The surface that this antibody Fv covered combined a flexible-looking, proline-rich loop, strands bearing both charged and aliphatic side chains, and a glycine-containing loop with exposed backbone. It belonged to a GspB C-terminal domain-containing protein of the type II secretion system from Arenimonas. All structures and binding effects described here were computed, and none was measured.

Target sequence: MVVAPAGASGADATAAPAGREAGEPPLPRLADLGAGERAALPPLKLTMHVFADDAPARFVILDGRRLGEGAMVAEGIVLREIRRDGIVLEASGRVLLVPRP

Starting Fv: VH: EVQLQESGPSLVKPSQTLSLTCSVTGDSIASNEWSWIRKFPGNKLEYMGYINQEGQTYYHPSLKSRISITRDTSKNQHYLQLSSVTTEDTATYYCANNLLNYWGEGTLVTVSA VL: DIVLTQSPATLSVTPGDSVSLSCRASQSVGYSLHWYQQKSHESPRLLIKYVSERASGIPSRFSGSGSGTDFTLSINSVETEDFGMYFCQQFRIRSYTFGGGTKLEIK

The two are predicted to dock like this:
């Protein structure tokens, strides 16, 4: 018996077939933060984005710094992934998407 | 391809210092955070700490008085030292990147008289 | 520390069975939860990222779900290469922790 996916919460959702996911709640975006939360973070300005299949070849320019996957962006902020369509940051206990510029 | 390999002694006597090296190939350690994790007999995993690209460290509080993580970016290596070991420190020790998606093969260290 | 409690400790199954593994966090971890597989004599392998995204190269029989404090790893139609240990791991706070693991073994 297939249970329909939960909406934005994702709790108790049955995974859809193949790939990453029908029914999977999307990771929140940096732009979706409330104003207070956003103001507590550095600018996090993504100005260059290089994806490659070879992970060490991936890098971004974020707030003026060249960074690879796993790098510390600022105190309490880590660049977790560089994807084709953006990056994943860990910031102040949140996992956030930042799309490509 | 990023690869990590632990090296060091497999047997350490109680009260001595355990010293391990993680050698990284396929990426520069200067641009990333690097972690140490251990797995005890009985399959319990413990995150021990990291060193970031600025050379700053975090250590799990239970280890804080005994642990040191350092690096040598010219050799592309980072290091674990754990002082005053007891038999309870017997474990397989892994190095890994910050995301914990590249792990070394692990090295079993036995602490025994 | 955020405590992750995995259940059951051991799951004995026949290949072809479908199973679910539970991970419960002592406080909310949001999307900051990964699942790892560790087979005998191997290093841990990242299986599921951010609760529900399969890592690269992971077969579609693996899926993750949950939110907040309650998380599930599902394996549809267990294959013989799937036997081993499964761990959840939180990175909501920088003192990362792992669950105690579930051993998936042949019945």
């Amino acid at each position: 018996m297939v249970v329909a996916p939960a909406g934005a919460s994702g709790a108790d959702a049955t995974a859809a077939p193949a790939g990453r996911e029908a029914g999977e709640p999307p990771l929140p975006r940096l732009a979706d933060l409330g104003a207070g939360e956003r103001a507590a973070l550095p600018p996090l300005k993504l100005t260059m984005h290089v994806f490659a299949d070879d992970a060490p070849a991936r890098f971004v320019i974020l707030d003026g710094r060249r960074l690879g996957e796993g790098a510390m962006v600022a105190e309490g902020i880590v660049l977790r992934e560089i994807r084709r369509d953006g990056i994943v940051l860990e910031a102040s206990g949140r996992v956030l998407l930042v799309p490509r510029p | 391809e990023v690869q990590l390999q632990e090296s060091g002694p497999s047997l350490v006597k109680p009260s001595q210092t355990l010293s391990l090296t993680c050698s990284v190939t396929g990426d520069s350690i200067a641009s990333n955070e690097w972690s140490w994790i251990r797995k005890f007999p009985g399959n319990k995993l413990e995150y021990m700490g990291y060193i970031n690209q600025e050379g700053q460290t975090y250590y799990h509080p239970s280890l804080k008085s005994r642990i040191s993580i350092t690096r040598d970016t010219s050799k592309n290596q980072h290091y674990l030292q754990l002082s005053s070991v007891t038999t309870e420190d017997t474990a397989t020790y892994y190095c890994a990147n910050n995301l914990l998606n590249y792990w070394g093969e692990g090295t079993l260290v036995t602490v025994s008289a | 520390d955020i405590v992750l409690t995995q259940s059951p400790a051991t799951l004995s199954v026949t290949p072809g069975d479908s199973v679910s593994l539970s991970c419960r966090a002592s406080q909310s971890v949001g999307y900051s939860l990964h699942w790892y597989q560790q087979k005998s004599h191997e290093s841990p392998r990242l299986l599921i990222k951010y609760v529900s995204e399969r890592a690269s190269g992971i077969p579609s029989r693996f899926s993750g779900s949950g939110s907040g404090t309650d998380f599930t790893l599902s394996i549809n139609s267990v294959e013989t290469e799937d036997f081993g240990m499964y761990f959840c791991q939180q990175f909501r706070i920088r003192s990362y922790t792992f669950g105690g693991g579930t051993k998936l073994e042949i019945k």

Binder residues carry H: or L: for the heavy or light chain, and target residues have no prefix. Numbering runs sequentially along each chain rather than by an antibody scheme. At the start, the heavy chain lay over Pro56 and the Glu69–Met72 loop, while the light chain covered Leu27, Glu81, Val88 and Val95.

With H:Asn32Arg + L:Arg54Ser, the modelled interface improved. In CDR-H1, arginine kept the asparagine's hydrogen bond to the Glu69 backbone and its packing on Gly70. In CDR-L2, the old arginine had grazed Gly19 and Arg20, whereas serine brushed only Gly19, and elsewhere L:Phe91 gained contact with Glu90. Removing a positive charge near Arg20 or adding one near Glu69 may have helped, but the effects could not be separated. This variant became the current lead.

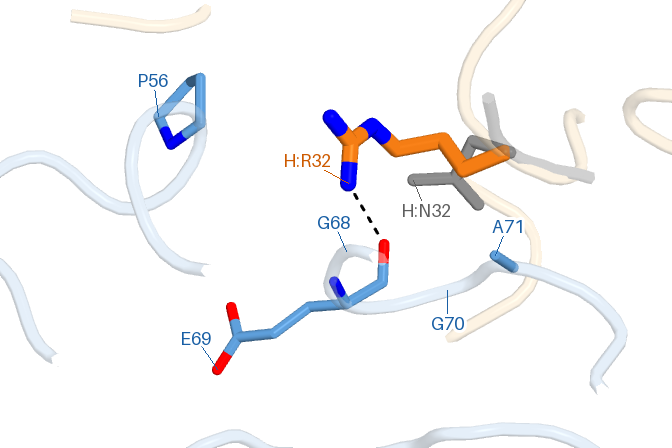
H:Asn32Arg beside Glu69 and Gly70, with the old side chain in gray, the new one in orange and target residues in blue. The close-ups each come from a single predicted structure, whose polar contacts are dashed; the discussion ignores those that don't recur across predictions.

H:Glu33Tyr + L:Tyr50Phe was predicted to bind far more weakly. Tyrosine at H:33 reached Met72 and Val78 but lost the backbone-to-backbone hydrogen bond with Gly70. Phenylalanine at L:50, in CDR-L2, still packed on Leu27, Glu81, Val88 and Val95, but had no hydroxyl to offer Glu81. The pose shifted, and hydrogen bonds to Arg20 disappeared. Nonpolar packing apparently could not replace these polar anchors.

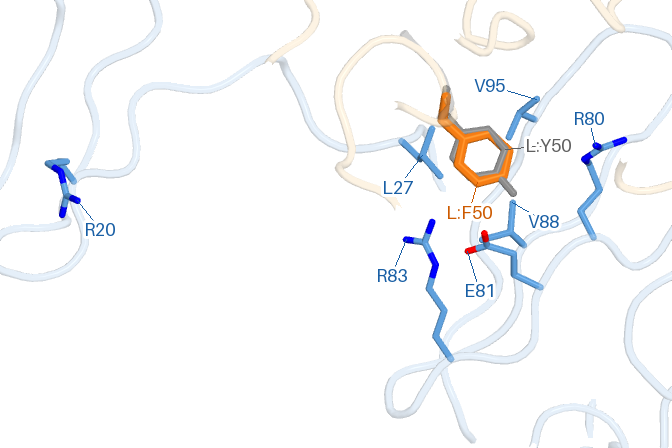
L:Tyr50Phe among Leu27, Glu81, Val88 and Val95.

H:Asn98Phe + L:Arg92Lys left the modelled interaction about as strong as the lead's. Phenylalanine in CDR-H3 only skimmed Gly70 and Arg80, where asparagine had made no steady contact. Lysine in CDR-L3 reproduced arginine's packing and hydrogen bond at the Gly93 backbone, suggesting that either long, basic side chain could serve. A shift in pose traded contacts with Arg20 for a hydrogen bond to Glu24. Neither mutation was kept.

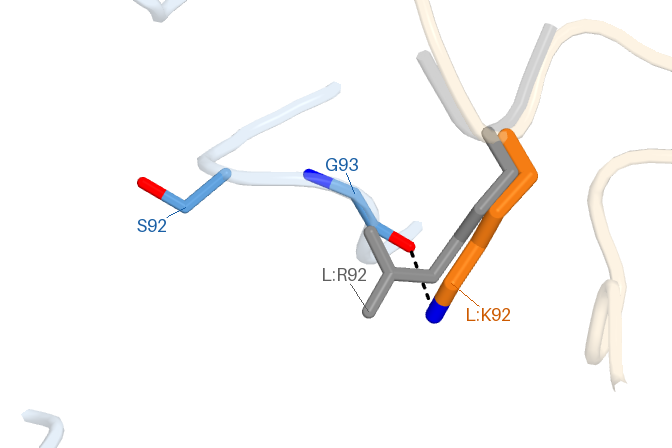
L:Arg92Lys next to the target's Ser92 and Gly93.

The modelled interface deteriorated sharply with L:Ser32Gly + L:Ser52Val + L:Ser54Asn + L:Phe91Asn. No reliable pose emerged, leaving only the old contacts to interpret. L:Ser52 had hydrogen-bonded to Arg20, which a valine side chain cannot do, and L:Phe91 had covered Arg80, Glu90 and Val95 with a ring that asparagine lacks. The other two serines had made only marginal contact.

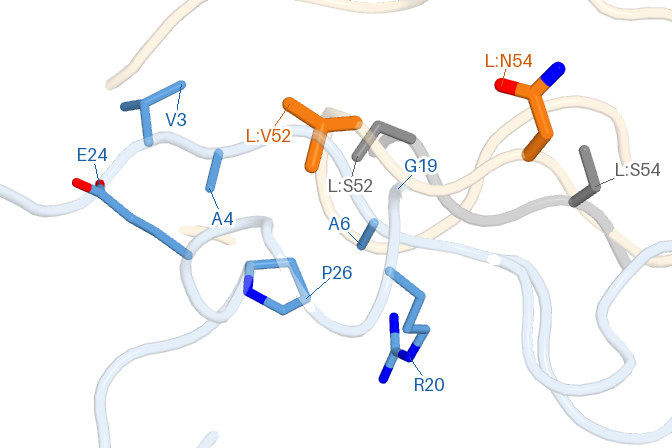
L:Ser52Val and L:Ser54Asn near Gly19, Arg20 and Glu24.

H:Glu33Ile + H:Gln53Asn + H:Leu99Asn + L:Arg92Lys was predicted to bind more tightly. Isoleucine preserved the backbone bond with Gly70 while packing on Met72 and Val78, a nonpolar patch that plausibly suited it better than glutamate. In CDR-H3, leucine had rested on Glu69, Gly70 and Arg80; asparagine instead hydrogen-bonded to both the backbone and side chain of Arg80. H:Asn53 in CDR-H2 retained glutamine's contacts with Ala71 and Met72, and L:Lys92 held Gly93 as before. H:Tyr50 and H:Asn52 also came onto Met72, while L:Phe91 left Glu90. Positions H:33 and H:99 were the likeliest contributors, though neither was tested alone. All four mutations passed into the new lead.

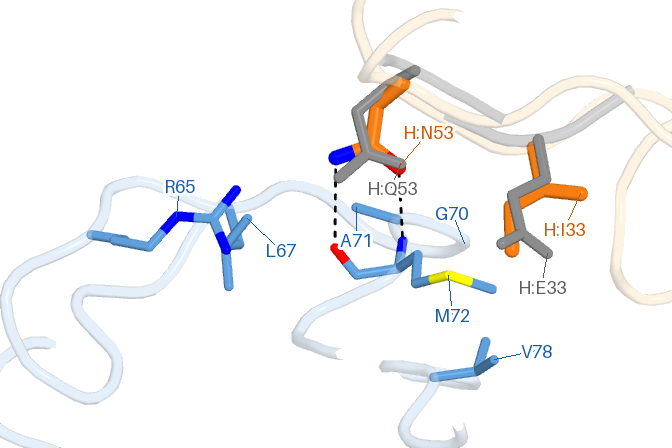
H:Gln53Asn and H:Glu33Ile around Gly70, Ala71, Met72 and Val78.

For H:Asn98Phe + L:Ile93Asp, predicted binding was essentially unchanged. The phenylalanine packed on Val78, which asparagine had scarcely reached, and neither residue at L:93 engaged the target steadily. The pose moved and heavy-chain contacts were exchanged with no evident net gain, so the lead stood.

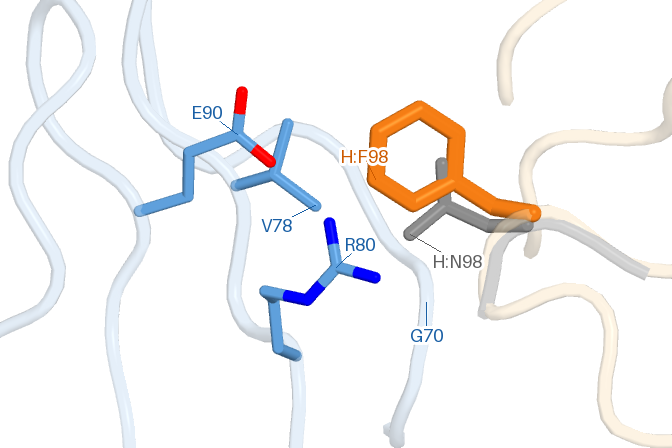
H:Asn98Phe near Gly70, Val78 and Arg80.

H:Arg32Lys + L:Tyr96Pro was expected to hurt binding. Lysine lay along Gly68, Glu69 and Gly70 but lost arginine's hydrogen bond to the Glu69 backbone, so retaining the charge did not retain the interaction. Proline gave up the tyrosine's faint contacts with Arg80 and Glu90 and may also have distorted CDR-L3.

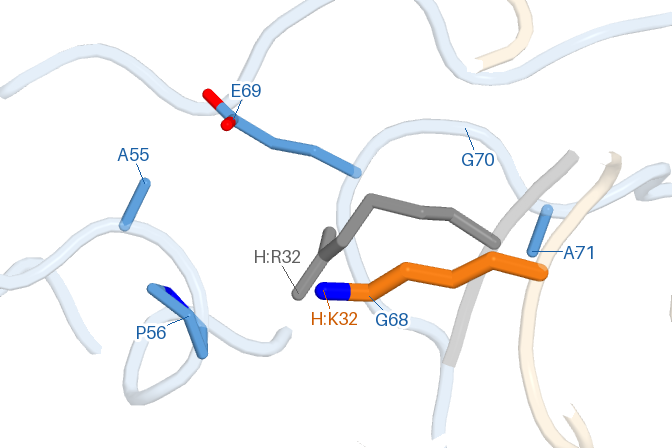
H:Arg32Lys alongside Gly68, Glu69 and Gly70.

The modelled interaction became much weaker with H:Arg32Asn + L:Lys49His + L:Tyr50Leu + L:Ser52Arg, and the Fv could not be placed with confidence. Asparagine at H:32 had bonded to Glu69 in the starting design, so suspicion fell mainly on the light chain. There the mutations removed both the framework lysine that formed a salt bridge with Glu81 and the tyrosine that hydrogen-bonded to it. They also put a long cation where a small serine had met Arg20.

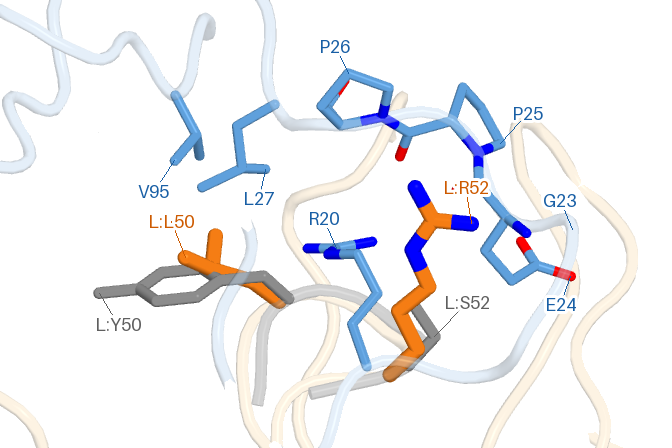
L:Tyr50Leu and L:Ser52Arg near Arg20, Glu24 and Leu27, with the variant laid onto the lead's pose.

H:Asp27Tyr + H:Arg32Val + H:Asn99Ser + L:Tyr31Met was predicted to bind much more weakly. H:Tyr27 kept the contact with Pro56 and took over hydrogen bonding to the Glu69 backbone, while H:Val32 merely packed along that loop. Serine at H:99 held only the backbone of Arg80. In CDR-L1, tyrosine had bonded to the Pro26 backbone and covered Leu27, Pro28 and Val95, whereas methionine touched Leu27 alone. The thinner contacts at H:99 and L:31 offered the most plausible explanation.

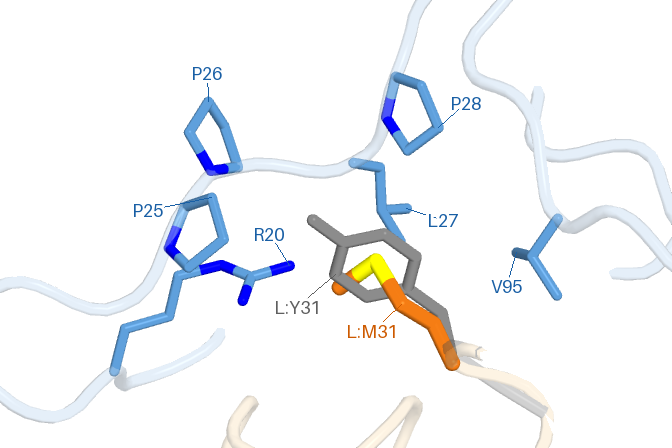
L:Tyr31Met beside Pro26, Leu27, Pro28 and Val95.

H:Asn98Ala + L:Tyr50Arg was expected to hurt severely. The model yielded no trustworthy pose. Since H:Asn98 had been peripheral and had tolerated phenylalanine, the tyrosine was the likelier loss. Arginine might in principle pair with Glu81, but its charge would be poorly suited to the nonpolar surface of Leu27, Val88 and Val95.

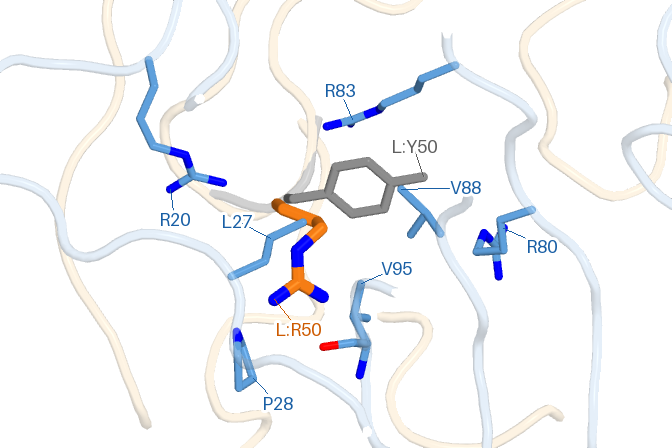
L:Tyr50Arg near Leu27, Arg83, Val88 and Val95, with the variant laid onto the lead's pose.

With H:Ile33Val + H:Asn53Leu + H:Asn99Tyr + L:Ser52Asn, the modelled interface deteriorated greatly. The binding geometry was left uncertain. The mutations shortened the side chain on Met72 and Val78, removed the amides that had bonded to Met72 and Arg80, and enlarged the serine beside Arg20, Glu21 and Glu24. Any of these changes could have contributed.

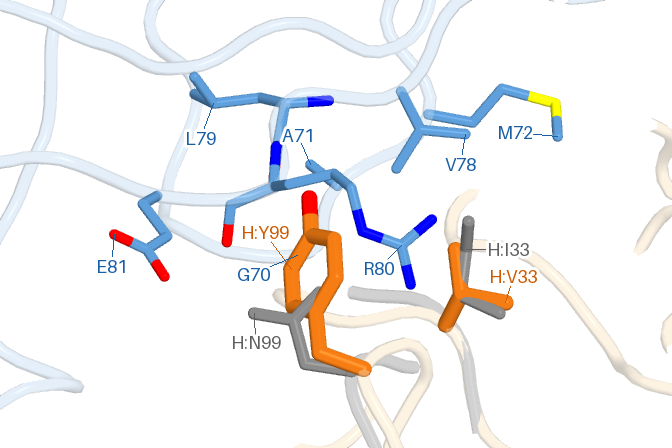
H:Asn99Tyr and H:Ile33Val near Met72, Val78 and Arg80, with the variant laid onto the lead's pose.

H:Asn98Phe + H:Asn101Ser made no clear difference to predicted binding. The ring packed on Val78 and Arg80, and H:101 had no lasting target contact before or after. H:Ile33 gained packing on Gly70, while L:Ser54 lost a backbone bond with Gly19. Extra bulk at H:98 again seemed tolerated without being rewarded, and the lead was retained.

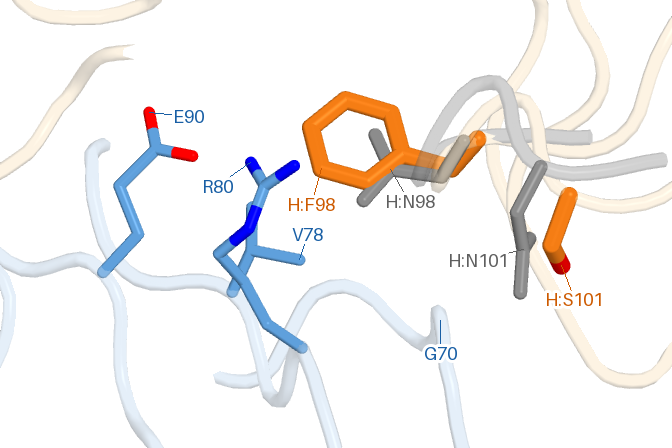
H:Asn98Phe and H:Asn101Ser, shown with Val78 and Arg80.

L:Ser52Trp + L:Glu53Tyr weakened the modelled interaction. Tryptophan found no stable contact where serine had bonded to Arg20 and the Glu21 backbone and packed on Glu24. Tyrosine reached Pro25 and removed a negative charge near Glu81, but forfeited the salt bridge with Arg83. The pose shifted, and neighboring backbone bonds to Gly19 and Arg20 were lost, suggesting that this stretch of CDR-L2 accommodated large rings poorly.

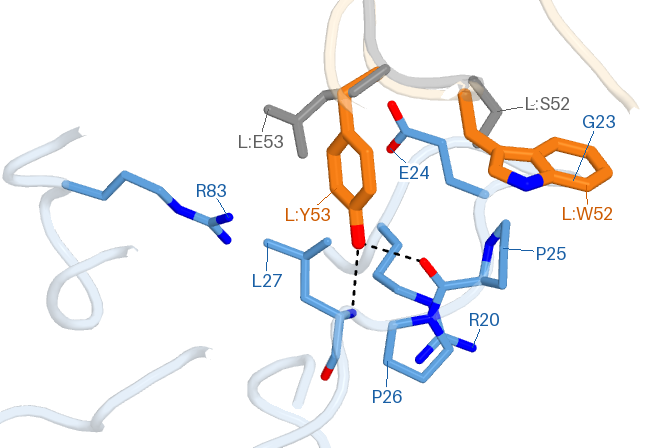
L:Glu53Tyr and L:Ser52Trp near Arg20, Glu24, Pro25 and Arg83.

Predicted binding fell steeply with H:Ile33Val + H:Tyr102Ser + L:Glu53Pro + L:Phe91Tyr. No dependable complex was obtained. Proline removed the partner of Arg83 and may have constrained CDR-L2. Valine offered less surface to Met72 and Val78, and L:Tyr91 added a hydroxyl to the ring that had lain on Arg80 and Val95. H:Tyr102 had only grazed Ala55. The contacts could not single out a cause.

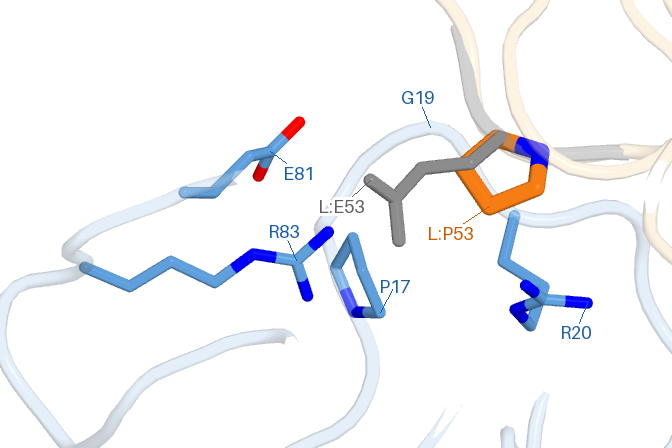
L:Glu53Pro near Glu81 and Arg83, with the variant laid onto the lead's pose.

H:Ile33Arg + L:Tyr31Trp + L:Ser52Gly + L:Tyr96Phe was predicted to bind far more weakly. Its placement on the target was unresolved. Arginine would bring a charge to the Met72–Val78 patch, close to Arg80. Tryptophan and glycine lacked the hydroxyls of the residues that had bonded to Pro26 and Arg20, while L:Tyr96 had contributed little direct contact.

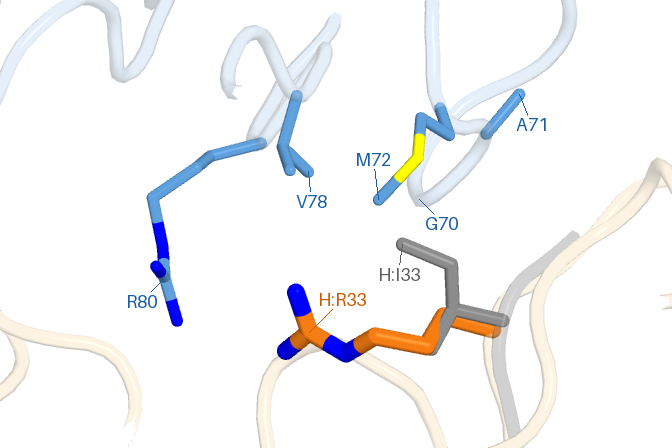
H:Ile33Arg near Met72, Val78 and Arg80, with the variant laid onto the lead's pose.

The best design overall carried H:Asn32Arg + H:Glu33Ile + H:Gln53Asn + H:Leu99Asn + L:Arg54Ser + L:Arg92Lys. It was predicted to bind far more tightly than the starting Fv, with a confidently modelled interface.

Final Fv: VH: EVQLQESGPSLVKPSQTLSLTCSVTGDSIASRIWSWIRKFPGNKLEYMGYINNEGQTYYHPSLKSRISITRDTSKNQHYLQLSSVTTEDTATYYCANNNLNYWGEGTLVTVSA VL: DIVLTQSPATLSVTPGDSVSLSCRASQSVGYSLHWYQQKSHESPRLLIKYVSESASGIPSRFSGSGSGTDFTLSINSVETEDFGMYFCQQFKIRSYTFGGGTKLEIK

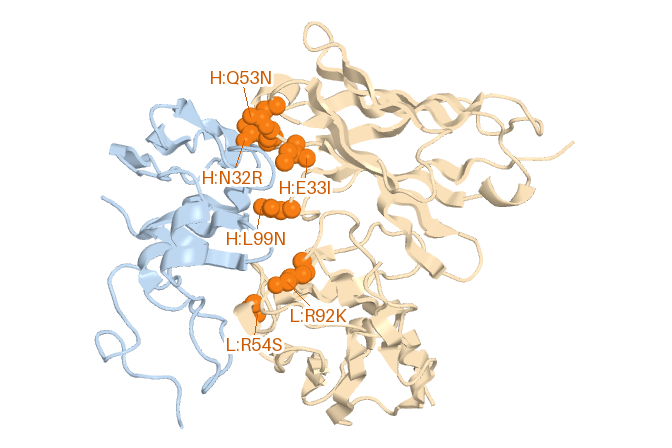
The final complex, with the target in pale blue, the binder in pale orange and side chains that differ from the start as orange spheres.

Although mutations were always tested in groups, the predictions favored a consistent pairing of nonpolar packing with hydrogen bonds. On the heavy chain, they favored a donor such as arginine at H:32 for the Glu69 backbone, isoleucine at H:33 against Met72 and Val78 with the Gly70 backbone bond intact, an amide at H:53 for Met72, and asparagine at H:99 for Arg80. On the light chain, they favored tyrosines at L:31 and L:50, covering Leu27 and Val95 while bonding to Pro26 and Glu81. Serines at L:52 and L:54 fitted the Gly19–Glu24 loop, L:Lys49 and L:Glu53 matched the charges of Glu81 and Arg83, L:Phe91 covered Arg80 and Val95, and either lysine or arginine served at L:92.

The predictions disfavored variants that replaced either light-chain tyrosine at L:31 or L:50, altered L:Ser52, gave up the salt bridges, or put tyrosine, arginine or valine at H:33. Added bulk at H:98 brought no computed benefit.